The target was the head-to-tail stopper from Pseudonocardiaceae, possibly just one domain of it: MIPEGLAGQVLTVSRPAGTNRYGDPLPPTEHEIPGCVLAPGGSTEDTDSADQVTARMTVYTGPEADVLATDRIVLPDGTHWAVTGGPQRYLSPFVPGSGVCVINLERVTG

The starting binder was a nanobody (VHH): QVQLQESGGGLVQPGGSLRLSCAASGTTSISLFMGWYRQAPGKERELVASIFPRDFTIYAESVEGRFTISRDNVKNTLYLQMNSLKPEDTAMYYCRDYLYDSWGQGTQVTVSS

The two are predicted to dock like this:
């Protein structure tokens, strides 16, 4: 849950749907996740690799947000971002349903 | 449940500084997901600052640039550094641990004369 007193944004998750029996891509499915706080910039992951062309964003949302490592996130400006490293969920051991999901995003530019 | 206790409040002149501390009792650690709130007399409680996992921070517009939230994992303590204090910052200040849904009892900050 985002902190009380912050206004979260609604983001769209675009989820690959696979292929039919003939190998044709199925249309992706979409759903929304509420209560998202966007933090421009990269993660604190190892940066000694050469990642010179990738814009990065971190999203904080509810702990049970329906996001998978293979999803794309569509921001309110219509830009598409890939989930990297899978969602990371910080759950309370004491308060069921309490926590936060951290979603790292990359948009390839250039 | 995590029990939180604030300290560091007091009376300070305008333009002065204070550092608030928030610690968990016993062997319990504070979480990675914490915040500070304040409530002035006759007003609703408002968010001052939050710190998220991976140290992302958010501030109320009225305090941005003057206040800094931080966490010291060795000391198991959340801090609020308050600089350039104004009379409008006078309030009871509370820490909150969002993961454990716990509040402290508050510490008074008074900015006057």
């Amino acid at each position: 849950m985002i902190p009380e007193g912050l206004a979260g944004q609604v983001l769209t998750v675009s989820r690959p749907a696979g292929t039919n029996r003939y190998g044709d891509p199925l249309p992706p499915t979409e759903h929304e996740i509420p209560g998202c706080v966007l933090a421009p910039g990269g993660s604190t992951e190892d940066t000694d690799s050469a990642d010179q062309v990738t814009a990065r964003m971190t999203v904080y949302t509810g702990p049970e947000a329906d996001v998978l490592a293979t999803d794309r996130i569509v921001l309110p400006d219509g830009t598409h971002w890939a989930v990297t490293g899978g969602p990371q969920r910080y759950l309370s051991p004491f308060v069921p349903g309490s926590g936060v999901c951290v979603i790292n995003l990359e948009r390839v530019t250039g | 449940q995590v029990q939180l206790q604030e300290s560091g409040g007091g009376l300070v002149q305008p333009g002065g500084s204070l550092r608030l501390s928030c610690a968990a009792s016993g062997t319990t650690s504070i979480s990675l997901f914490m915040g500070w709130y304040r409530q002035a007399p006759g007003k609703e409680r408002e968010l001052v600052a939050s710190i998220f996992p991976r140290d992302f921070t958010i501030y109320a517009e009225s305090v941005e640039g003057r206040f800094t939230i931080s966490r010291d994992n060795v000391k198991n303590t959340l801090y609020l550094q308050m600089n350039s204090l104004k009379p409008e910052d006078t309030a009871m200040y509370y820490c909150r641990d969002y993961l454990y849904d716990s509040w402290g009892q508050g510490t008074q900050v008074t900015v006057s004369s």

The site combined a strand surface, including the target's A39, Y60, Y90 and V100, with two loop regions, one at the N-terminus and one around P93 and F94. The binder's CDR2 met A39 and Y60, its CDR1 touched P3, Y90 and V100, and its CDR3 ran along the loop after Y90. The framework also took part, with Y37 and R45 engaging the target's E4 and L47 resting against L6.

Residues are numbered sequentially along each chain, not by an antibody scheme. Every structure and binding outcome here was computed rather than measured. Each candidate was made from the current lead, initially the starting nanobody, and compared with it.

With D101I in CDR3, the binder was predicted to hold the target more tightly. The aspartate had only grazed the target's V95, whereas isoleucine settled against V95 and S98. A nonpolar side chain probably suited the valine better than a charge did. Nearby, the binder's L99 gained contact with the target's G99 while giving up its packing against L91 and S92 and a backbone hydrogen bond to S98. This candidate became the current lead.

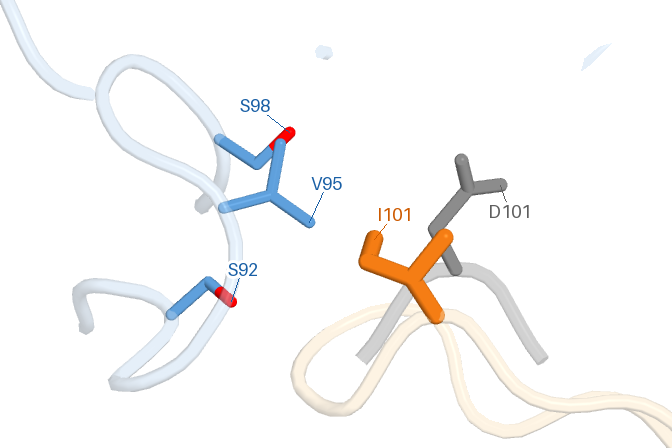
D101I beside the target's S92, V95 and S98, with the old side chain gray, the new one orange and target residues blue. The close-ups each come from a single predicted structure, whose polar contacts are dashed; the text follows the consensus of the predictions, so the two can differ.

For R54T in CDR2, the computed call was that binding went up. The long arginine had hydrogen-bonded to the target's N104; the compact threonine bonded to Y60 instead, and the binder's Y37 added a hydrogen bond to the target's E4. A short polar group may have been better placed to engage Y60, which the rest of this loop already touched. The replacement was carried forward.

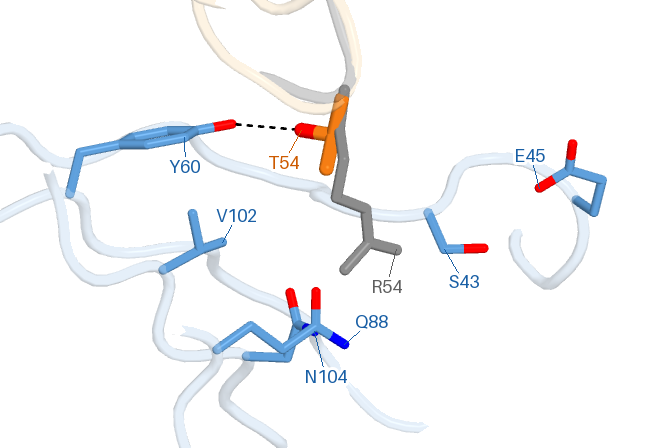
R54T with the target's Y60, Q88, V102 and N104.

After F52R in CDR2, the binder showed a large predicted loss of affinity. Phenylalanine had bridged the target's P3 and Y60, and with arginine the complex could not be modelled reliably. A flexible, charged side chain was presumably a poor substitute between those two rings. The current lead stayed.

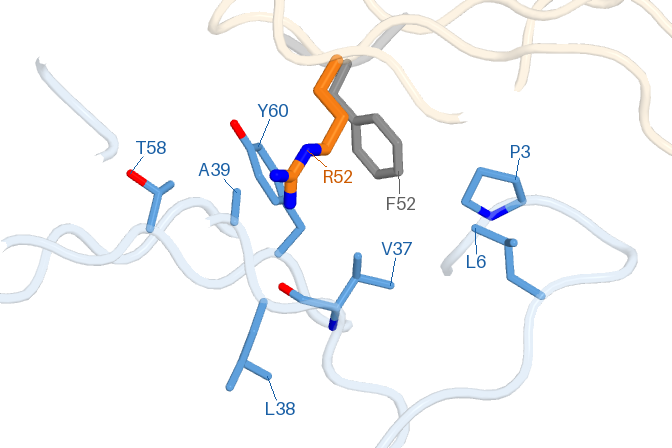
F52R laid onto the earlier design's pose, near the target's P3, L6 and Y60.

What F56V did to modelled binding was reduce it sharply, and it was discarded. This CDR2 phenylalanine had covered the target's A39 and Y60. The valine candidate had no dependable pose to inspect, but a small branched side chain probably could not span the same surface, despite being hydrophobic.

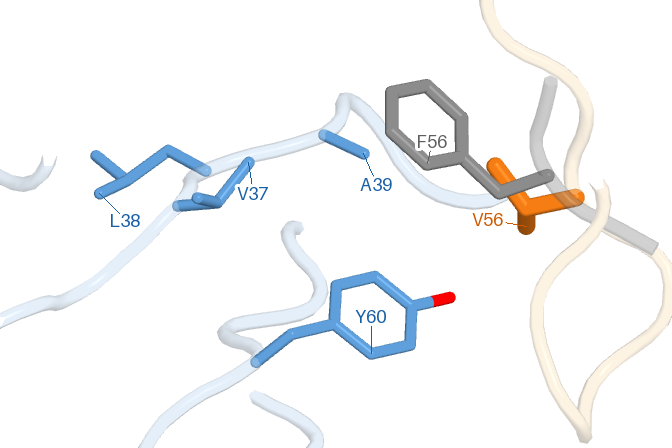
F56V with the target's V37, L38, A39 and Y60.

With F56Y, the binder appeared in the prediction to bind about as tightly as the current lead. Tyrosine kept the contacts with the target's A39 and Y60, suggesting that the six-membered ring was what counted. The binder's Q1 also reached the target's F94, and its P53 reached Y60, without evident benefit. Phenylalanine was retained.

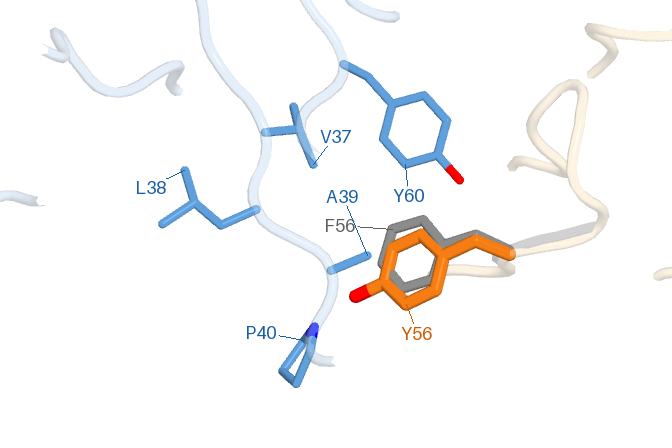
F56Y with the target's A39, P40 and Y60.

The call for S29P and F33Y in CDR1, together with T54D in CDR2, was a rise in predicted binding. Position 29 had no stable contact as either residue. Y33 preserved the phenylalanine's packing against the target's P3 and V100 and added a hydrogen bond to the backbone of M1, as a hydroxyl allows. D54 kept the hydrogen bond to the target's Y60 and now lay against that residue too. Either addition could have helped, but the replacements came together and none could be credited alone. All three entered the current lead.

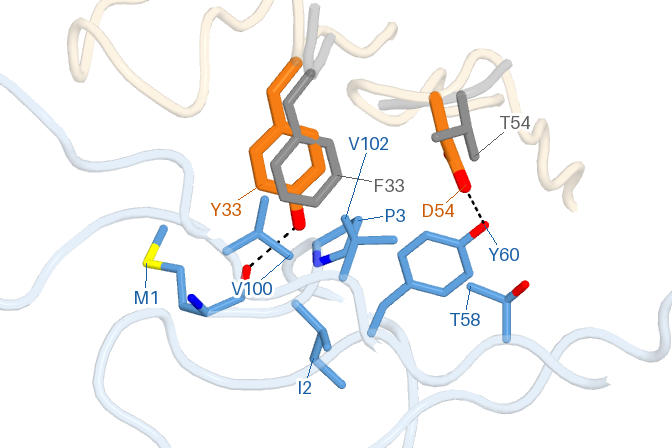
F33Y and T54D with the target's M1, P3, Y60 and V100.

After D54R, predicted affinity fell far below that of the current lead. Aspartate had fitted closely against the target's Y60, and the longer, oppositely charged arginine yielded no trustworthy pose. This agreed in direction with the earlier gain on removing arginine. The contacts did not explain the severity, since the starting design had docked with R54. Aspartate stayed.

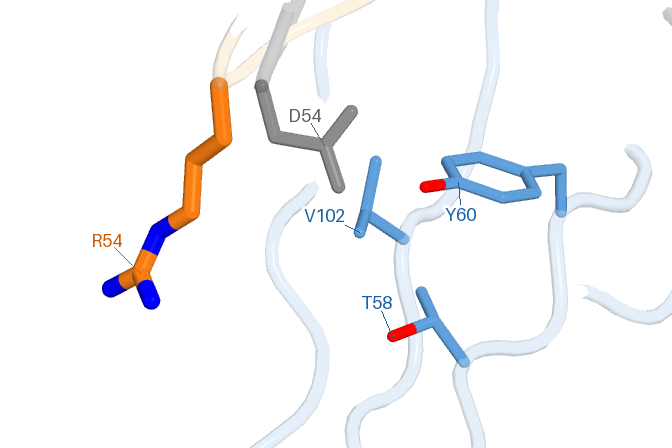
D54R laid onto the earlier design's pose, near the target's T58, Y60 and V102.

The combined effect of L32I in CDR1 with S50N and D54N in CDR2 was to reduce computed binding. I32 met the target's Y90 more fully than leucine had, and N50 touched P3 as serine had. N54, however, lost the hydrogen bond to Y60 and only brushed Y60, Q88, V102 and N104. The binder's Y33 also slipped off the target's P3. New contacts from the binder's V2 to F94, L47 to P3 and P53 backbone to Y60 evidently did not compensate. The looser fit at 54 was a plausible cause, though not isolated, and the candidate was dropped.

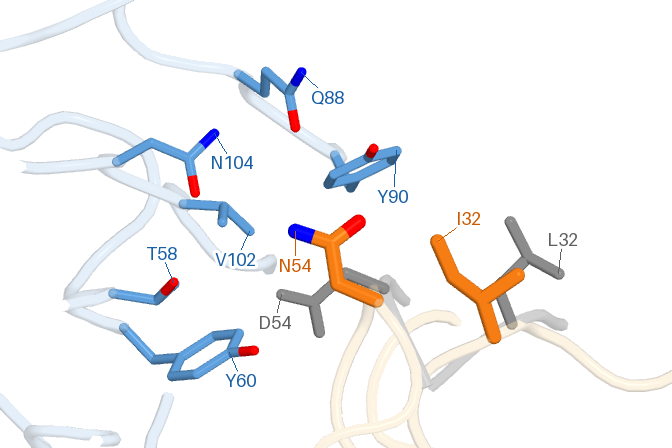
D54N and L32I with the target's Y60, Q88, Y90, V102 and N104.

With Y100F in CDR3, the binder was expected to bind just about as tightly. Both rings lay against the target's P93 and F94, so the hydroxyl seemed dispensable on this nonpolar stretch of loop. The current lead kept its tyrosine.

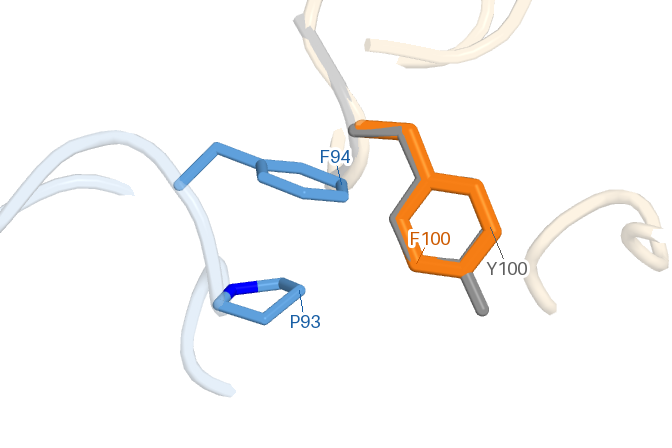
Y100F with the target's P93 and F94.

For I58V in CDR2, the modelled call was that binding stayed flat. Valine, one carbon smaller, still reached the target's L6. Either branched hydrophobic residue apparently served, and isoleucine remained.

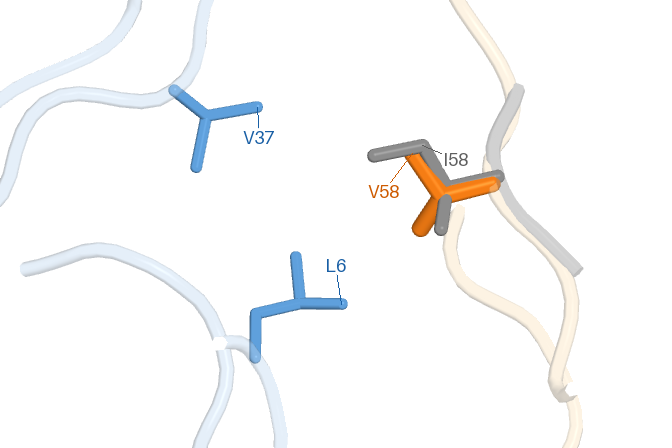
I58V with the target's L6 and V37.

After F52Y, the binder showed a loss in predicted affinity. Tyrosine kept the contacts with the target's P3 and Y60 and added V100. The binder's Y98 gained the target's M1, while its S50 lost P3. These contacts did not clearly explain the decline, although a hydroxyl may have been awkward to accommodate in such nonpolar surroundings. The replacement was not kept.

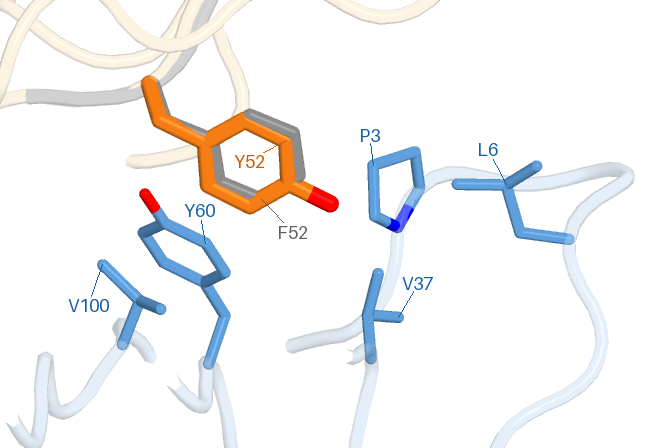
F52Y with the target's P3, L6, Y60 and V100.

What Y33A, S50I and D54N did together was greatly reduce predicted binding. Alanine gave up the tyrosine's hold on the target's M1, P3 and V100. I50 touched L6 as well as P3, while N54 left Y60 to hydrogen-bond with the backbone of P40. Its neighbors shifted too: the binder's P53 traded the target's Y90 and V100 for Y60, and F56 traded Y60 for P40. Losing a ring and displacing CDR2 probably outweighed the new contacts, though the blame could not be apportioned. The current lead stood.

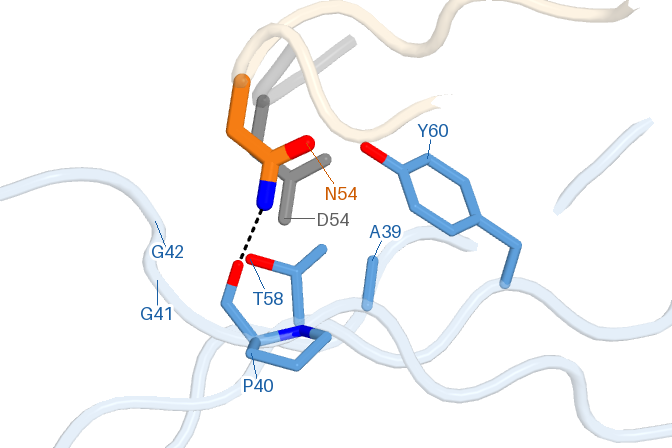
D54N, with the old binder laid onto the new pose, near the target's A39, P40 and Y60.

With Y33F, D54R and I101G, the binder was modelled as binding less tightly. F33 still met the target's P3 and V100 but could not hydrogen-bond to M1. R54 merely skimmed Y60, Q88, Y90 and N104, and G101, lacking a side chain, hardly reached V95. The binder's S50 lost P3 and its L99 lost Y90, while T28 gained F94, L32 gained Y90 and the P53 backbone bonded to Y60. Each replacement removed an interaction acquired earlier, which may account for the loss. Yet the drop was smaller than with D54R alone, a caution against treating effects as additive. None was kept.

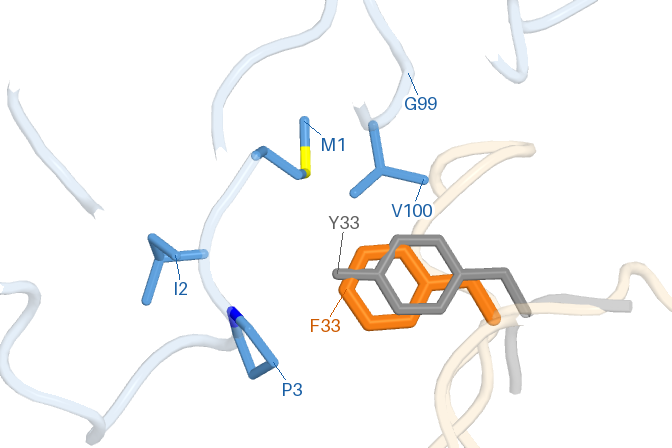
Y33F with the target's M1, P3 and V100.

The call for F56H was a steep fall in computed binding, with no credible pose. Histidine is aromatic, but smaller and more polar than phenylalanine or tyrosine. The target's A39 and Y60 seemed to need a broader, more hydrophobic face, and F56 stayed.

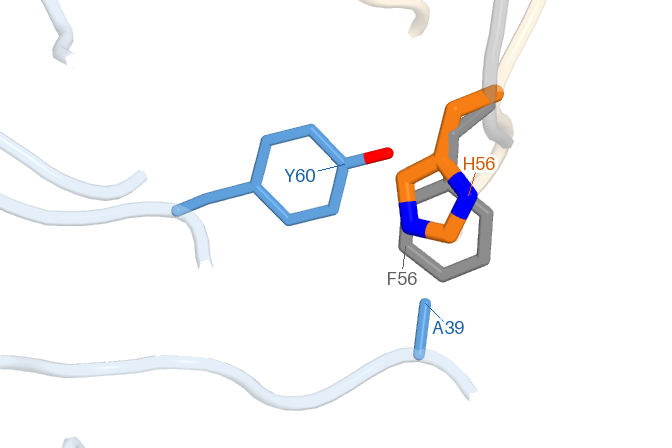
F56H laid onto the earlier design's pose, beside the target's A39 and Y60.

After F52Y with the CDR3 replacements Y98L and Y100M, the binder showed a large deficit in expected affinity. Y52 touched the target's Y60 and V100 but no longer P3. L98 lost the tyrosine's contact with P3, and the binder's S50 lost it too, while its Y37 let go of the target's E4. M100 preserved the contacts with P93 and F94. The grip on the target's N-terminus had thus loosened broadly. F52Y alone had cost less, suggesting that one or both CDR3 replacements added to the damage. The candidate was set aside.

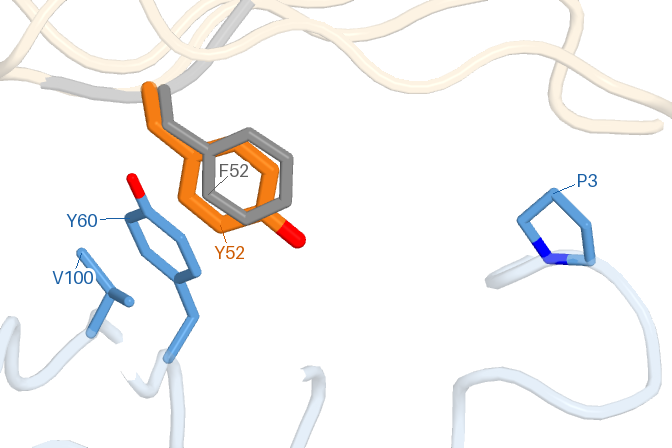
F52Y with the target's P3, Y60 and V100.

The effect of D54Y was to cut predicted binding severely, leaving the binder's placement uncertain. A bulky ring probably could not reproduce the close hydrogen bond that aspartate or threonine had made with the target's Y60. The current lead was unchanged.

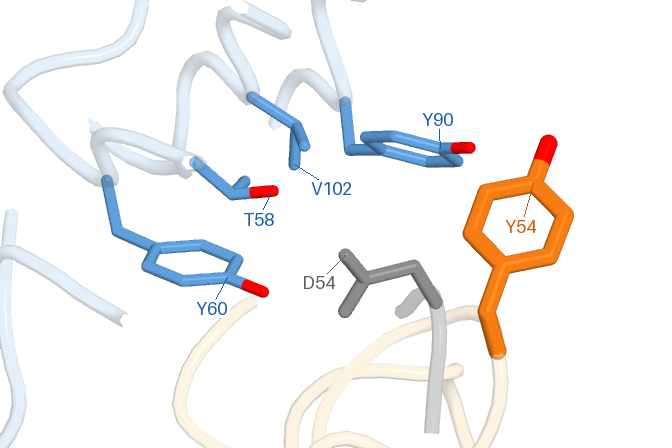
D54Y laid onto the earlier design's pose, near the target's T58, Y60, Y90 and V102.

With F56H, I58V and the CDR3 replacement R96K, the binder was predicted to bind far less tightly, and no reliable complex emerged. In the current lead, F56 covered the target's A39 and Y60, I58 met L6, and R96 lightly touched M1 and E4. F56H alone had been similarly damaging and I58V alone neutral, so the histidine could account for the result. Nothing could be concluded about lysine, and the candidate was dropped.

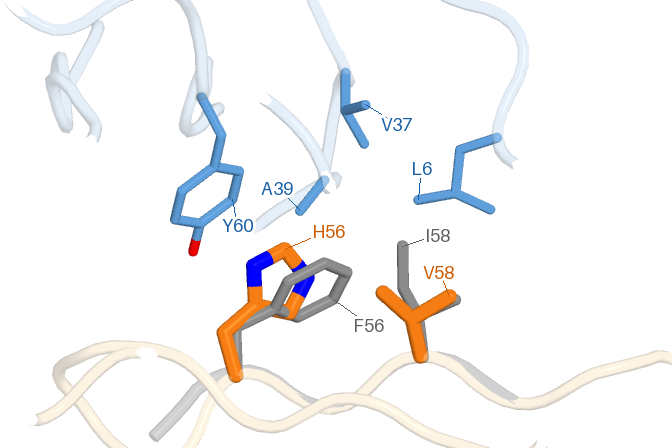
F56H and I58V laid onto the earlier design's pose, near the target's L6, A39 and Y60.

For R96H, the modelled call was that binding went far down, again without a convincing pose. Arginine's faint contacts with the target's M1 and E4 did not explain so large an effect. It had formed a salt bridge with E4 in the starting design, so the shorter, mostly neutral histidine may have removed a useful charge, or perhaps disturbed the base of CDR3. Arginine was retained.

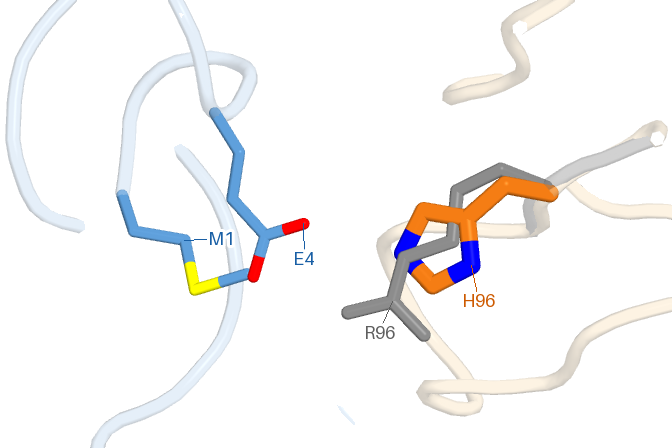
R96H laid onto the earlier design's pose, near the target's M1 and E4.

After F52P, predicted affinity was much lower than in the current lead, and the complex could not be placed with confidence. Proline lacks the reach of the ring that had joined the target's P3 and Y60. Directly before the binder's P53, it may also have distorted CDR2. It was not adopted.

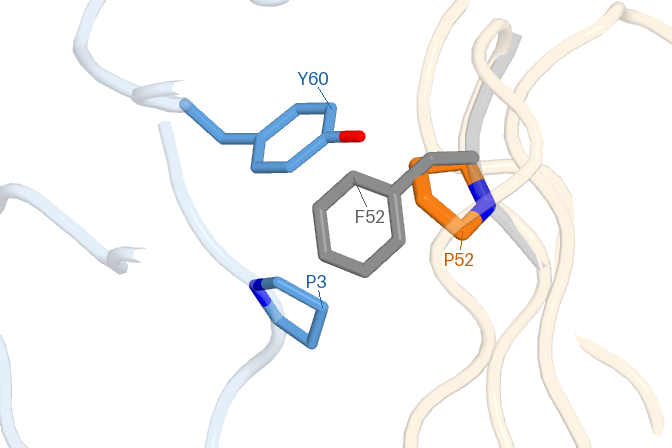
F52P laid onto the earlier design's pose, beside the target's P3 and Y60.

The best design overall carried S29P, F33Y, R54D (by way of threonine) and D101I. Its interface was modelled with confidence, and it was predicted to bind far better than the starting nanobody.

Its sequence was: QVQLQESGGGLVQPGGSLRLSCAASGTTPISLYMGWYRQAPGKERELVASIFPDDFTIYAESVEGRFTISRDNVKNTLYLQMNSLKPEDTAMYYCRDYLYISWGQGTQVTVSS

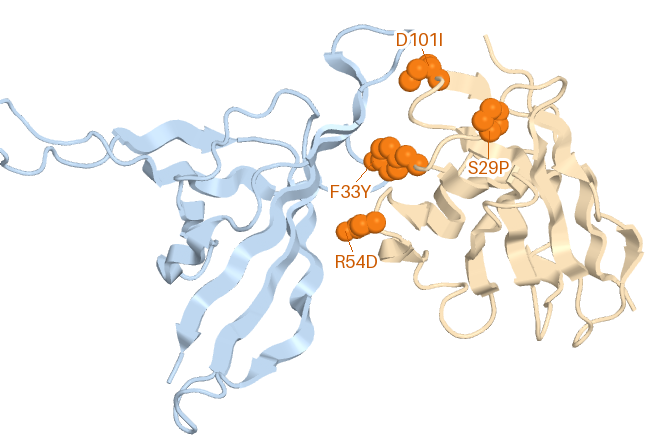
The whole final complex, with the target pale blue, the binder pale orange and the side chains that differ from the start as orange spheres.

The predictions favored a largely hydrophobic interface with a few well-placed polar groups, and CDR2 was especially demanding. The binder's position 52 needed phenylalanine between the target's P3 and Y60, and even tyrosine fell short. Position 56 needed phenylalanine or tyrosine over A39 and Y60. Position 54 did best with a short side chain that hydrogen-bonded to Y60, namely aspartate or threonine.

Around the target's N-terminus, the favored binder had Y33 against P3 and V100 with a hydrogen bond to M1, Y98 against P3, Y37 at E4 and R96 close by, although the roles of Y33 and Y98 were never tested singly. Isoleucine or valine at 58 served the target's L6. Along the target's other loop, the binder's L99 engaged Y90 and S92, either tyrosine or phenylalanine at 100 suited P93 and F94, and isoleucine at 101 suited V95 better than aspartate.

The predictions argued against arginine or proline at 52, valine or histidine at 56, long or bulky residues at 54 and histidine at 96. Asparagine at 54 appeared only in combinations that lost ground. Extra contacts elsewhere did not rescue any candidate that weakened the hold on the target's P3 and Y60.